The target is a bacterial tungsten formylmethanofuran dehydrogenase, or possibly one domain of it. The site is a patch of helices and loops mixing hydrophobic and charged side chains, and the binder is an antibody Fv.

Target sequence: MAEPAKKLWRIEISEKLCKGCGICVDFCPTNALKMSGTIAAISDLDACTGCQLCDLRCPDFAIQVFPR

Starting design: VH: EVQLLESGGGLVQPGGSLRLSCAASGFTFEIVLSMWVRQAPGKGLEWVSGISYDGRRAVYADSVKGRFTISRDNSKNTLYLQMNSLRAEDTAVYYCAYEGYRIDSKVYSVIWGQGTMVTVSS VL: DIQMTQSPSTLSASVGDRVTITCRASQSIYNMLAWYQQKPGKAPKLLIYKASTLQSGVPSRFSGSGSGTEFTLTISSLQPDDFATYYCQQGLILGTFGQGTKVEIK

This is the structural model for those sequences.
Amino acid sequence: MAEPAKKLWRIEISEKLCKGCGICVDFCPTNALKMSGTIAAISDLDACTGCQLCDLRCPDFAIQVFPR
Amino acid sequence: EVQLLESGGGLVQPGGSLRLSCAASGFTFEIVLSMWVRQAPGKGLEWVSGISYDGRRAVYADSVKGRFTISRDNSKNTLYLQMNSLRAEDTAVYYCAYEGYRIDSKVYSVIWGQGTMVTVSS
Amino acid sequence: DIQMTQSPSTLSASVGDRVTITCRASQSIYNMLAWYQQKPGKAPKLLIYKASTLQSGVPSRFSGSGSGTEFTLTISSLQPDDFATYYCQQGLILGTFGQGTKVEIK
């Protein structure tokens, strides 16, 4: 029997657009994101559930979540 | 300061349609999420629908899926709710609300309109 | 859908009392919960978001706590202005409010 495939997500963060407000990190319920210096970065991509709260709430439109 | 004004409410027969509008003015607010919330007379708040600012993601309460459509026109800074196949249980005050951030401070806020009444009755 | 259940439905209290309202989620919503205050004839007002973060301009007598499935709103010393109905709302999947808690001054 084949196991069901885990749904996988891709997170794109634009360093050009990100202003470092930290909102996406703050609103990530599973801590898939972190601040790396002044820019948001991926901390644990496997924790991402695809909820898109970060995508929906970024005031600078610097972060997007896609299926892989 | 941001002010929200809902319009388009009124009396409609079951099976009918209405389109609600929510116009924003006095804009110092970065909108990231918009929603419609309703409240039947004497009852609690019920979330109806939400949409992202760029319109790419819209979500609906189960009670309205297939009948209601949320949309926005960013050139007019206006949020819409198209309501079709209306039922008596849709009778409520409908509020629009915007989640976002104040432009100068980046302070998180939710701004509410004052509501528009929709009555669905024979 | 995530179900949000508030208790109590109605609460009578005197000015100066400590008031606690509970909200339970049918599944974990982590800390993605907001508390709203609503007075008759008015739109709701945000008090607390992310379970415990106090909204700007809200008096410090309001506080929130909890995570996962169980959350509380506390008013440390009830004031006459606090007579209102209170709602929790989950923010993990856009939507669901609790049924409300009416706070009446006795």
């Amino acid at each position: 029997m084949a196991e069901p495939a885990k749904k996988l997500w891709r997170i794109e963060i634009s360093e050009k657009l990100c202003k470092g407000c930290g909102i996406c990190v703050d609103f990530c319920p599973t801590n898939a994101l972190k601040m790396s210096g002044t820019i948001a970065a991926i901390s644990d991509l496997d924790a991402c559930t695809g909820c898109q709260l970060c995508d929906l709430r970024c005031p600078d439109f610097a972060i997007q979540v896609f299926p892989r | 300061e941001v002010q929200l004004l809902e319009s388009g409410g009124g009396l409609v027969q079951p099976g009918g349609s209405l389109r609600l509008s929510c116009a924003a003015s006095g804009f110092t607010f970065e909108i990231v999420l918009s929603m419609w919330v309703r409240q039947a007379p004497g009852k609690g708040l019920e979330w109806v629908s939400g949409i992202s600012y760029d319109g790419r993601r819209a979500v609906y309460a189960d009670s309205v899926k297939g009948r209601f459509t949320i949309s926005r026109d960013n050139s007019k800074n206006t949020l819409y709710l198209q309501m079709n196949s209306l039922r008596a249980e849709d009778t409520a005050v409908y509020y629009c609300a915007y989640e976002g951030y104040r432009i100068d401070s980046k302070v998180y806020s939710v701004i509410w309109g004052q509501g528009t009444m929709v009555t669905v009755s024979s | 859908d995530i179900q949000m259940t508030q208790s109590p439905s109605t609460l009578s209290a005197s000015v100066g009392d400590r008031v606690t309202i509970t909200c339970r989620a049918s599944q974990s919503i982590y800390n993605m919960l907001a508390w709203y205050q609503q007075k008759p004839g008015k739109a709701p007002k945000l008090l607390i978001y992310k379970a415990s973060t106090l909204q700007s301009g809200v008096p410090s007598r309001f506080s929130g706590s909890g995570s996962g499935t169980e959350f509380t709103l506390t008013i440390s010393s009830l004031q006459p202005d606090d007579f209102a109905t209170y709602y929790c709302q989950q923010g993990l999947i856009l939507g669901t409010f609790g049924q409300g808690t009416k706070v009446e001054i006795k």

The site's helices present Ile23, Asp26, Phe27, Leu53, Asp55, Leu56 and Arg57, while its loops include Pro29, Pro59 and Phe61. Binder residues are always marked VH or VL and numbered sequentially along each chain; unmarked residues belong to the target. All structures and binding effects here are predicted by computation, not measured.

## VL G91P

VL Gly91, in CDR-L3, only grazes Leu53 and Arg57. Proline is predicted to be harmful, and the starting sequence remains the working design. The mutant cannot be placed reliably on the target, perhaps because proline restricts the loop's backbone.

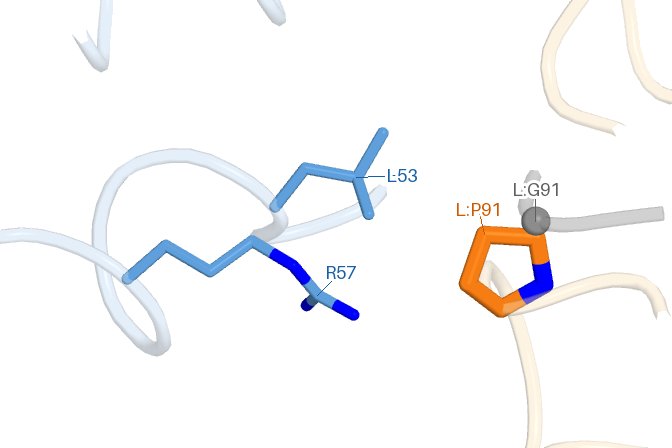
VL G91P beside Leu53 and Arg57, with the old side chain gray, the new one orange and target residues blue. Here and below, any dashes link polar atoms that lie close in one sampled model; the text follows the consensus of the predictions, so the two can differ.

## VH E30P/Y101T

VH Glu30 rests on Pro59, and VH Tyr101 on Ile23. The pair is predicted to be harmless but brings no gain and is not kept. Both new residues retain those partners, suggesting that neither contact requires the original side chain.

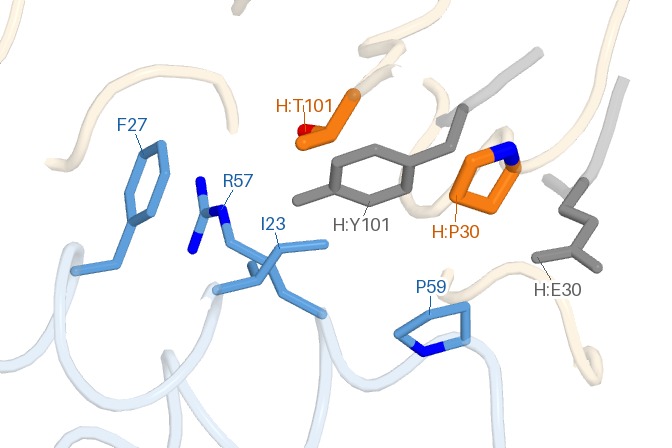
VH E30P/Y101T with Ile23, Phe27, Arg57 and Pro59.

## VH Y101W/VL G91L

VH Tyr101 touches Ile23, while VL Gly91 brushes Leu53 and Arg57. The predicted effect is neutral, so the working design stands. Tryptophan additionally reaches Phe27 and Arg57, leucine stays marginal, and VL Met32 loses Pro29. The gains and the loss may offset each other.

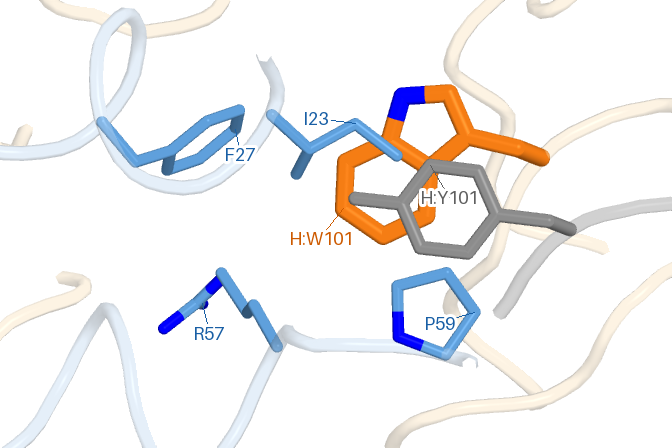
VH Y101W with Ile23, Phe27, Arg57 and Pro59.

## VH V32L/R57T

VH Val32 lies against the target's Arg57; VH Arg57 hydrogen-bonds to Gln52 and touches Leu56. This mutant is predicted to be harmless and is set aside. Leucine adds Ile23, possibly compensating for threonine, which keeps Leu56 but gives up the hydrogen bond.

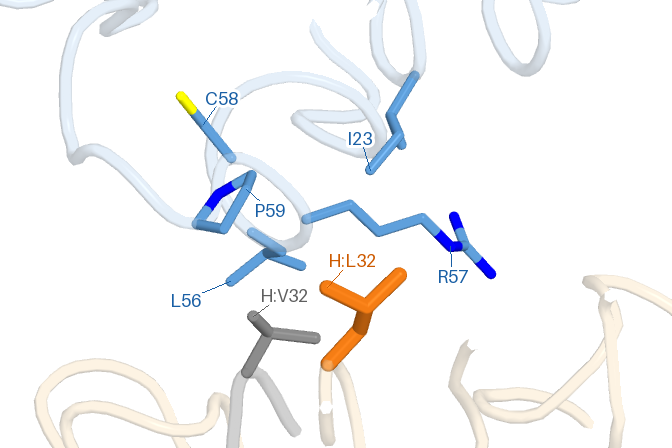
VH V32L with target Ile23, Leu56, Arg57, Cys58 and Pro59.

## VH E99Y/VL Y30W

VH Glu99 forms a salt bridge with Arg57, and VL Tyr30 covers Pro29 and Thr30. Predicted to be harmful, the pair is dropped. No dependable model of the complex emerges. Either larger side chain might crowd the interface, but their effects cannot be separated.

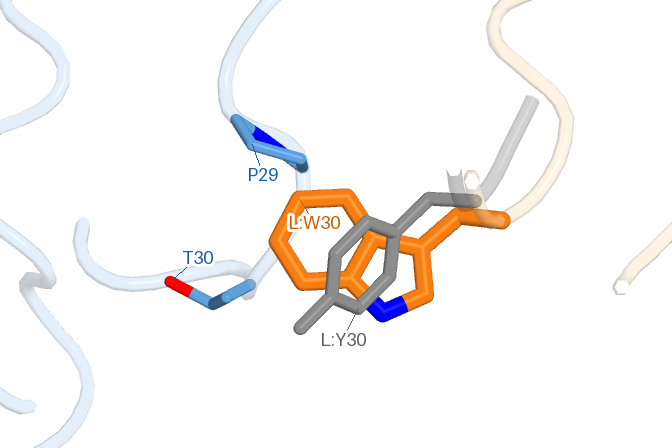
VL Y30W laid onto the earlier design's pose, beside Pro29 and Thr30.

## VH D54S

VH Asp54, in CDR-H2, has no consistent partner on the target. Serine is predicted to be helpful and enters the working design. Both it and VH Arg56 now lie against Phe61, although VL Met32 loses Leu53. A small, uncharged side chain probably sits more easily beside the aromatic ring than a carboxylate, which is costly to strip of water.

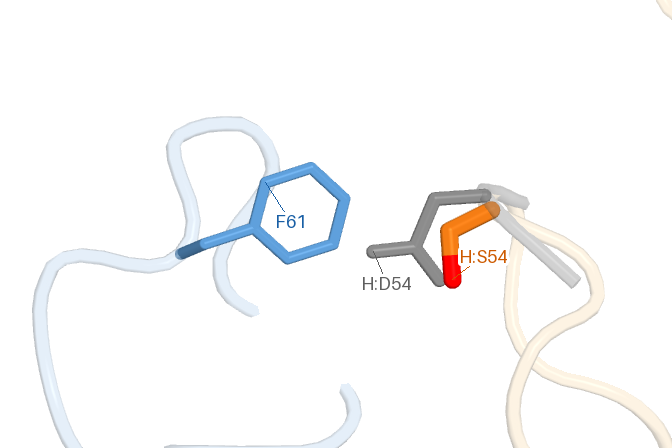
VH D54S beside Phe61, with the old binder laid onto the new pose.

## VH Y108G/VL N31F

VH Tyr108 sits against Phe27, and VL Asn31 skims Pro29. The combination is predicted to be very harmful and is discarded. The mutant has no reliable placement. Glycine removes an aromatic partner for Phe27 and may loosen CDR-H3, though the added phenylalanine could also be responsible.

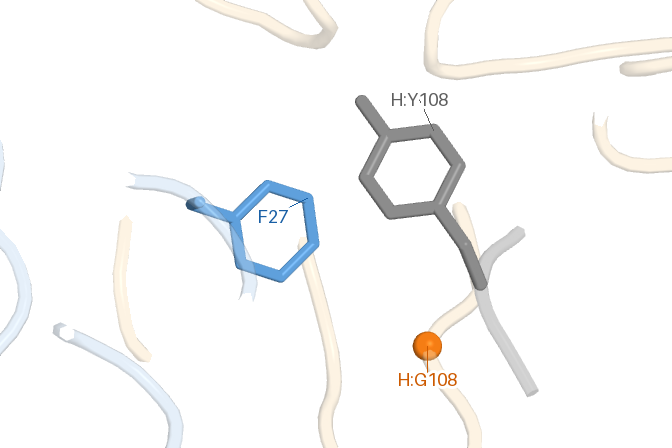
VH Y108G beside Phe27.

## VL G91L/I93R

VL Gly91 and VL Ile93 each make only glancing contact with Arg57. Together the substitutions are predicted to be helpful, and both are carried forward.

Their own contacts do not explain this: leucine merely grazes Leu53, and arginine finds no steady partner. Elsewhere, VH Tyr53 gains Pro59, VH Arg57 gains Asp55 and VL Leu92 gains Cys51, while VH Ser54 loses Phe61, VH Arg57 loses Leu56 and VL Tyr30 loses its packing against Thr49. Changes across both chains suggest that the Fv settles differently on the site.

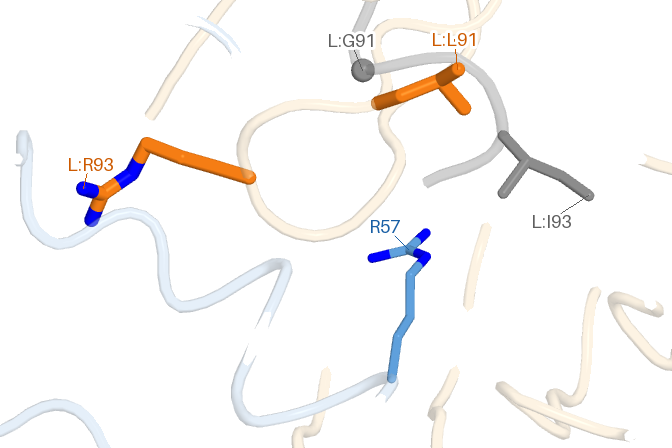
VL G91L/I93R beside target Arg57.

## VL K50F/L92M

VL Lys50 hydrogen-bonds to the backbone of Asp26, and VL Leu92 touches Cys51. The mutant is predicted to be helpful and becomes the working design.

Phenylalanine meets Phe27, methionine meets Leu53, and the backbones of VL Leu91 and VL Met92 hydrogen-bond to Arg57. VH Arg57 trades its bond to Gln52 for contact with Phe61, among other shifts. Nonpolar cover for the hydrophobic helix residues and backbone partners for the target's arginine plausibly both contribute, but neither substitution is tested alone.

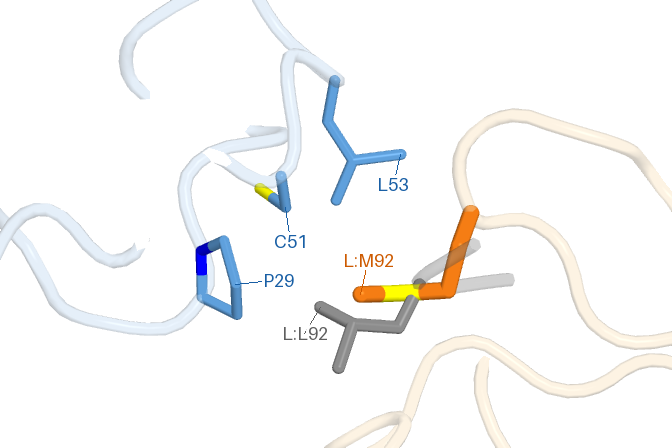
VL L92M with Pro29, Cys51 and Leu53.

## VH V32I/D104P

VH Val32 contacts Ile23 and Arg57, whereas VH Asp104 has no lasting target contact. The prediction is neutral, and neither substitution is retained. Isoleucine extends to Phe27 and proline remains unengaged; VH Lys106 gains Asp26 as VH Ile103 loses Gly22. These small exchanges appear to add little overall.

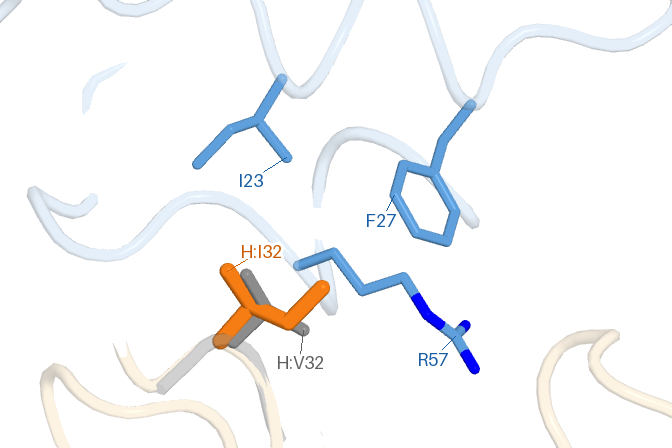
VH V32I with Ile23, Phe27 and Arg57.

## VH E30I/VL L94K

VH Glu30 now lies on Ile23, and VL Leu94 has no steady target partner. The pair is predicted to be helpful and joins the working design. Isoleucine spans Ile23 and Pro59, lysine makes no consistent contact, and VH Ile103 loses Gly22. A branched hydrocarbon should suit those nonpolar residues better than glutamate, although an indirect contribution from the lysine cannot be excluded.

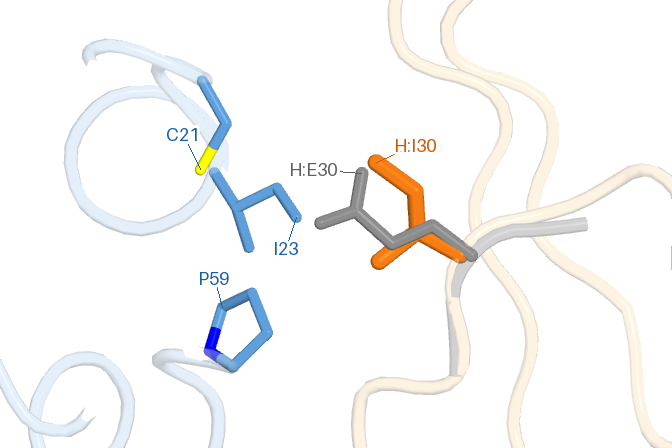
VH E30I with Cys21, Ile23 and Pro59.

## VH E99D/VL L91I

Both original residues engage Arg57, VH Glu99 through a salt bridge and VL Leu91 through its backbone. Replacing them is predicted to be harmless, and the working design is unchanged. Isoleucine preserves the backbone bond, but the shorter aspartate loses the salt bridge, which therefore seems dispensable here.

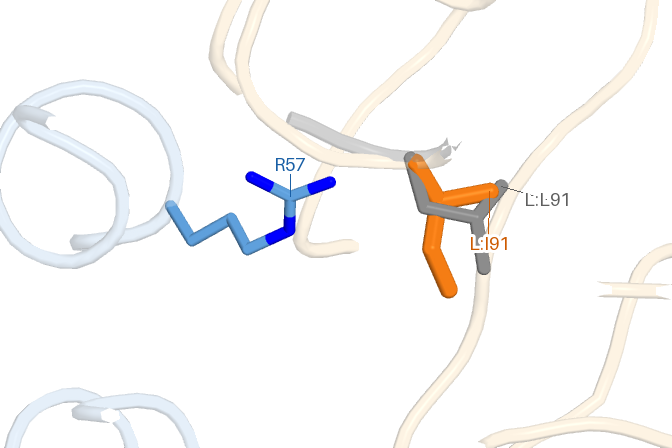
VL L91I beside target Arg57.

## VH L33F/S54N

VH Leu33 rests on Leu56, while VH Ser54 lightly touches Pro59 and Phe61. A strongly harmful effect is predicted, and the mutant is rejected. Phenylalanine contacts Leu56 and Arg57, and asparagine meets Phe61. However, VH Ile30 loses Ile23, and VH Arg57 loses Phe61 and its bond to Gln64. Extra bulk at either position may displace neighbors from more favorable contacts.

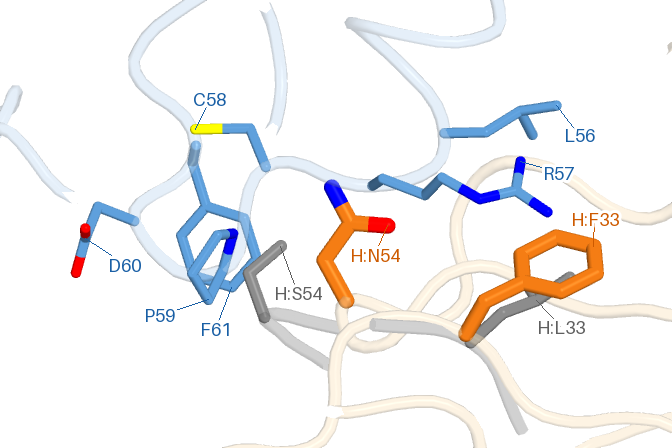
VH L33F/S54N with target Leu56, Arg57, Cys58, Pro59, Asp60 and Phe61.

## VH I31V/VL F50L

VH Ile31 just reaches Pro59, and VL Phe50 lies against Phe27. These substitutions are predicted to be harmful and are left behind. Leucine touches Asp26 and Phe27, but VH Tyr101 loses its hold on Asp26 and VH Ile30 leaves Ile23. Losing the pairing of aromatic rings is a plausible cause, though the valine may share responsibility.

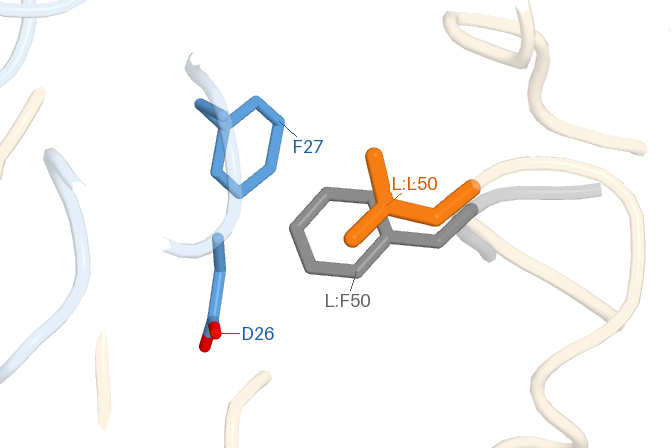
VL F50L beside Asp26 and Phe27, with the old binder laid onto the new pose.

## VH R57T/VL R93S

By now VH Arg57 forms a salt bridge with Asp55, hydrogen-bonds to Gln64 and touches Phe61. VL Arg93 lies along Cys51, Gln52 and Leu56, hydrogen-bonding to Gln52. The mutant is predicted to be harmful, so both arginines stay.

Threonine hydrogen-bonds to Asp55 and touches Leu56, while serine only skims the surface. The short side chains probably cannot match arginine's reach and charge. VH R57T was part of a harmless pair earlier, so the cost may arise at VL position 93 or from the contacts VH Arg57 has since acquired.

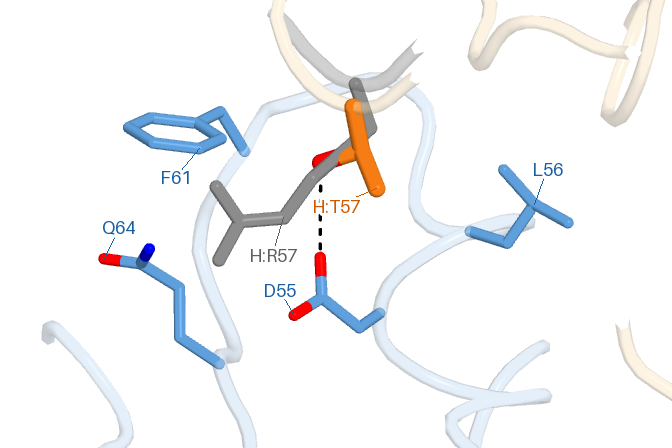
VH R57T with Asp55, Leu56, Phe61 and Gln64.

## VH V32I

VH Val32 sits against Ile23 and Arg57. On its own, isoleucine is predicted to be harmless, and it is not adopted. It again reaches Phe27, while VL Arg93 loses its packing against Gln52. Valine apparently fills this space adequately.

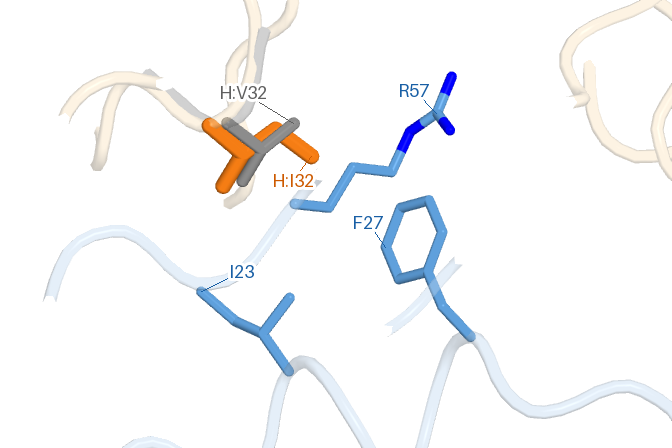
VH V32I beside Ile23, Phe27 and Arg57.

## VH Y101K

VH Tyr101 contacts Ile23, Asp26 and Phe27, with a hydrogen bond to Asp26. Lysine is predicted to be neutral, and tyrosine stays. The lysine bonds to the Cys21 backbone and forms a salt bridge with Asp26, but VH Lys106 loses its own bridge to that residue. One charge pair seems simply to replace another.

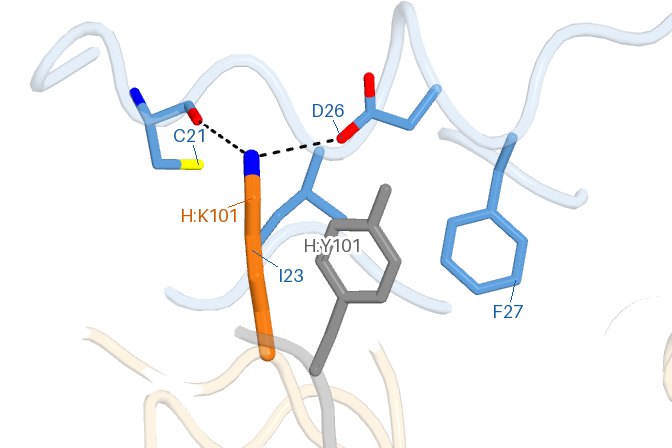
VH Y101K with Cys21, Ile23, Asp26 and Phe27.

## What the target asks of a binder

The best design carries VH E30I/D54S and VL K50F/G91L/L92M/I93R/L94K. Together these substitutions are predicted to be very helpful relative to the start, and the interface is modelled with confidence.

Final design: VH: EVQLLESGGGLVQPGGSLRLSCAASGFTFIIVLSMWVRQAPGKGLEWVSGISYSGRRAVYADSVKGRFTISRDNSKNTLYLQMNSLRAEDTAVYYCAYEGYRIDSKVYSVIWGQGTMVTVSS VL: DIQMTQSPSTLSASVGDRVTITCRASQSIYNMLAWYQQKPGKAPKLLIYFASTLQSGVPSRFSGSGSGTEFTLTISSLQPDDFATYYCQQLMRKGTFGQGTKVEIK

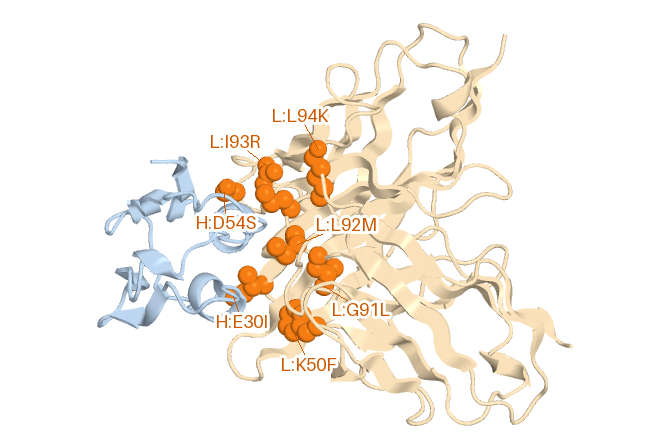
The final complex, with the target pale blue, the binder pale orange and side chains that differ from the start as orange spheres.

The predictions favor aromatic partners for Phe27 at VH 108 and VL 50. They favor aliphatic side chains nearby: VH Ile30 across Ile23 and Pro59, VH Leu33 on Leu56, and VL Met92 on Leu53. The target's Arg57 is met by the CDR-L3 backbone, while long, basic side chains at VH 57 and VL 93 reach Asp55 and Gln52, respectively. Small, neutral serine at VH 54 is the only gain traced to a single substitution; the other preferences are inferred from pairs.

VH 32 tolerates slightly larger aliphatic residues and VH 101 accepts varied chemistry, without predicted benefit. The predictions disfavor proline at VL 91, along with mutants that remove the rings around Phe27, shorten both arginines, or add bulk at VH 33 and VH 54 together or at VH 99 and VL 30 together.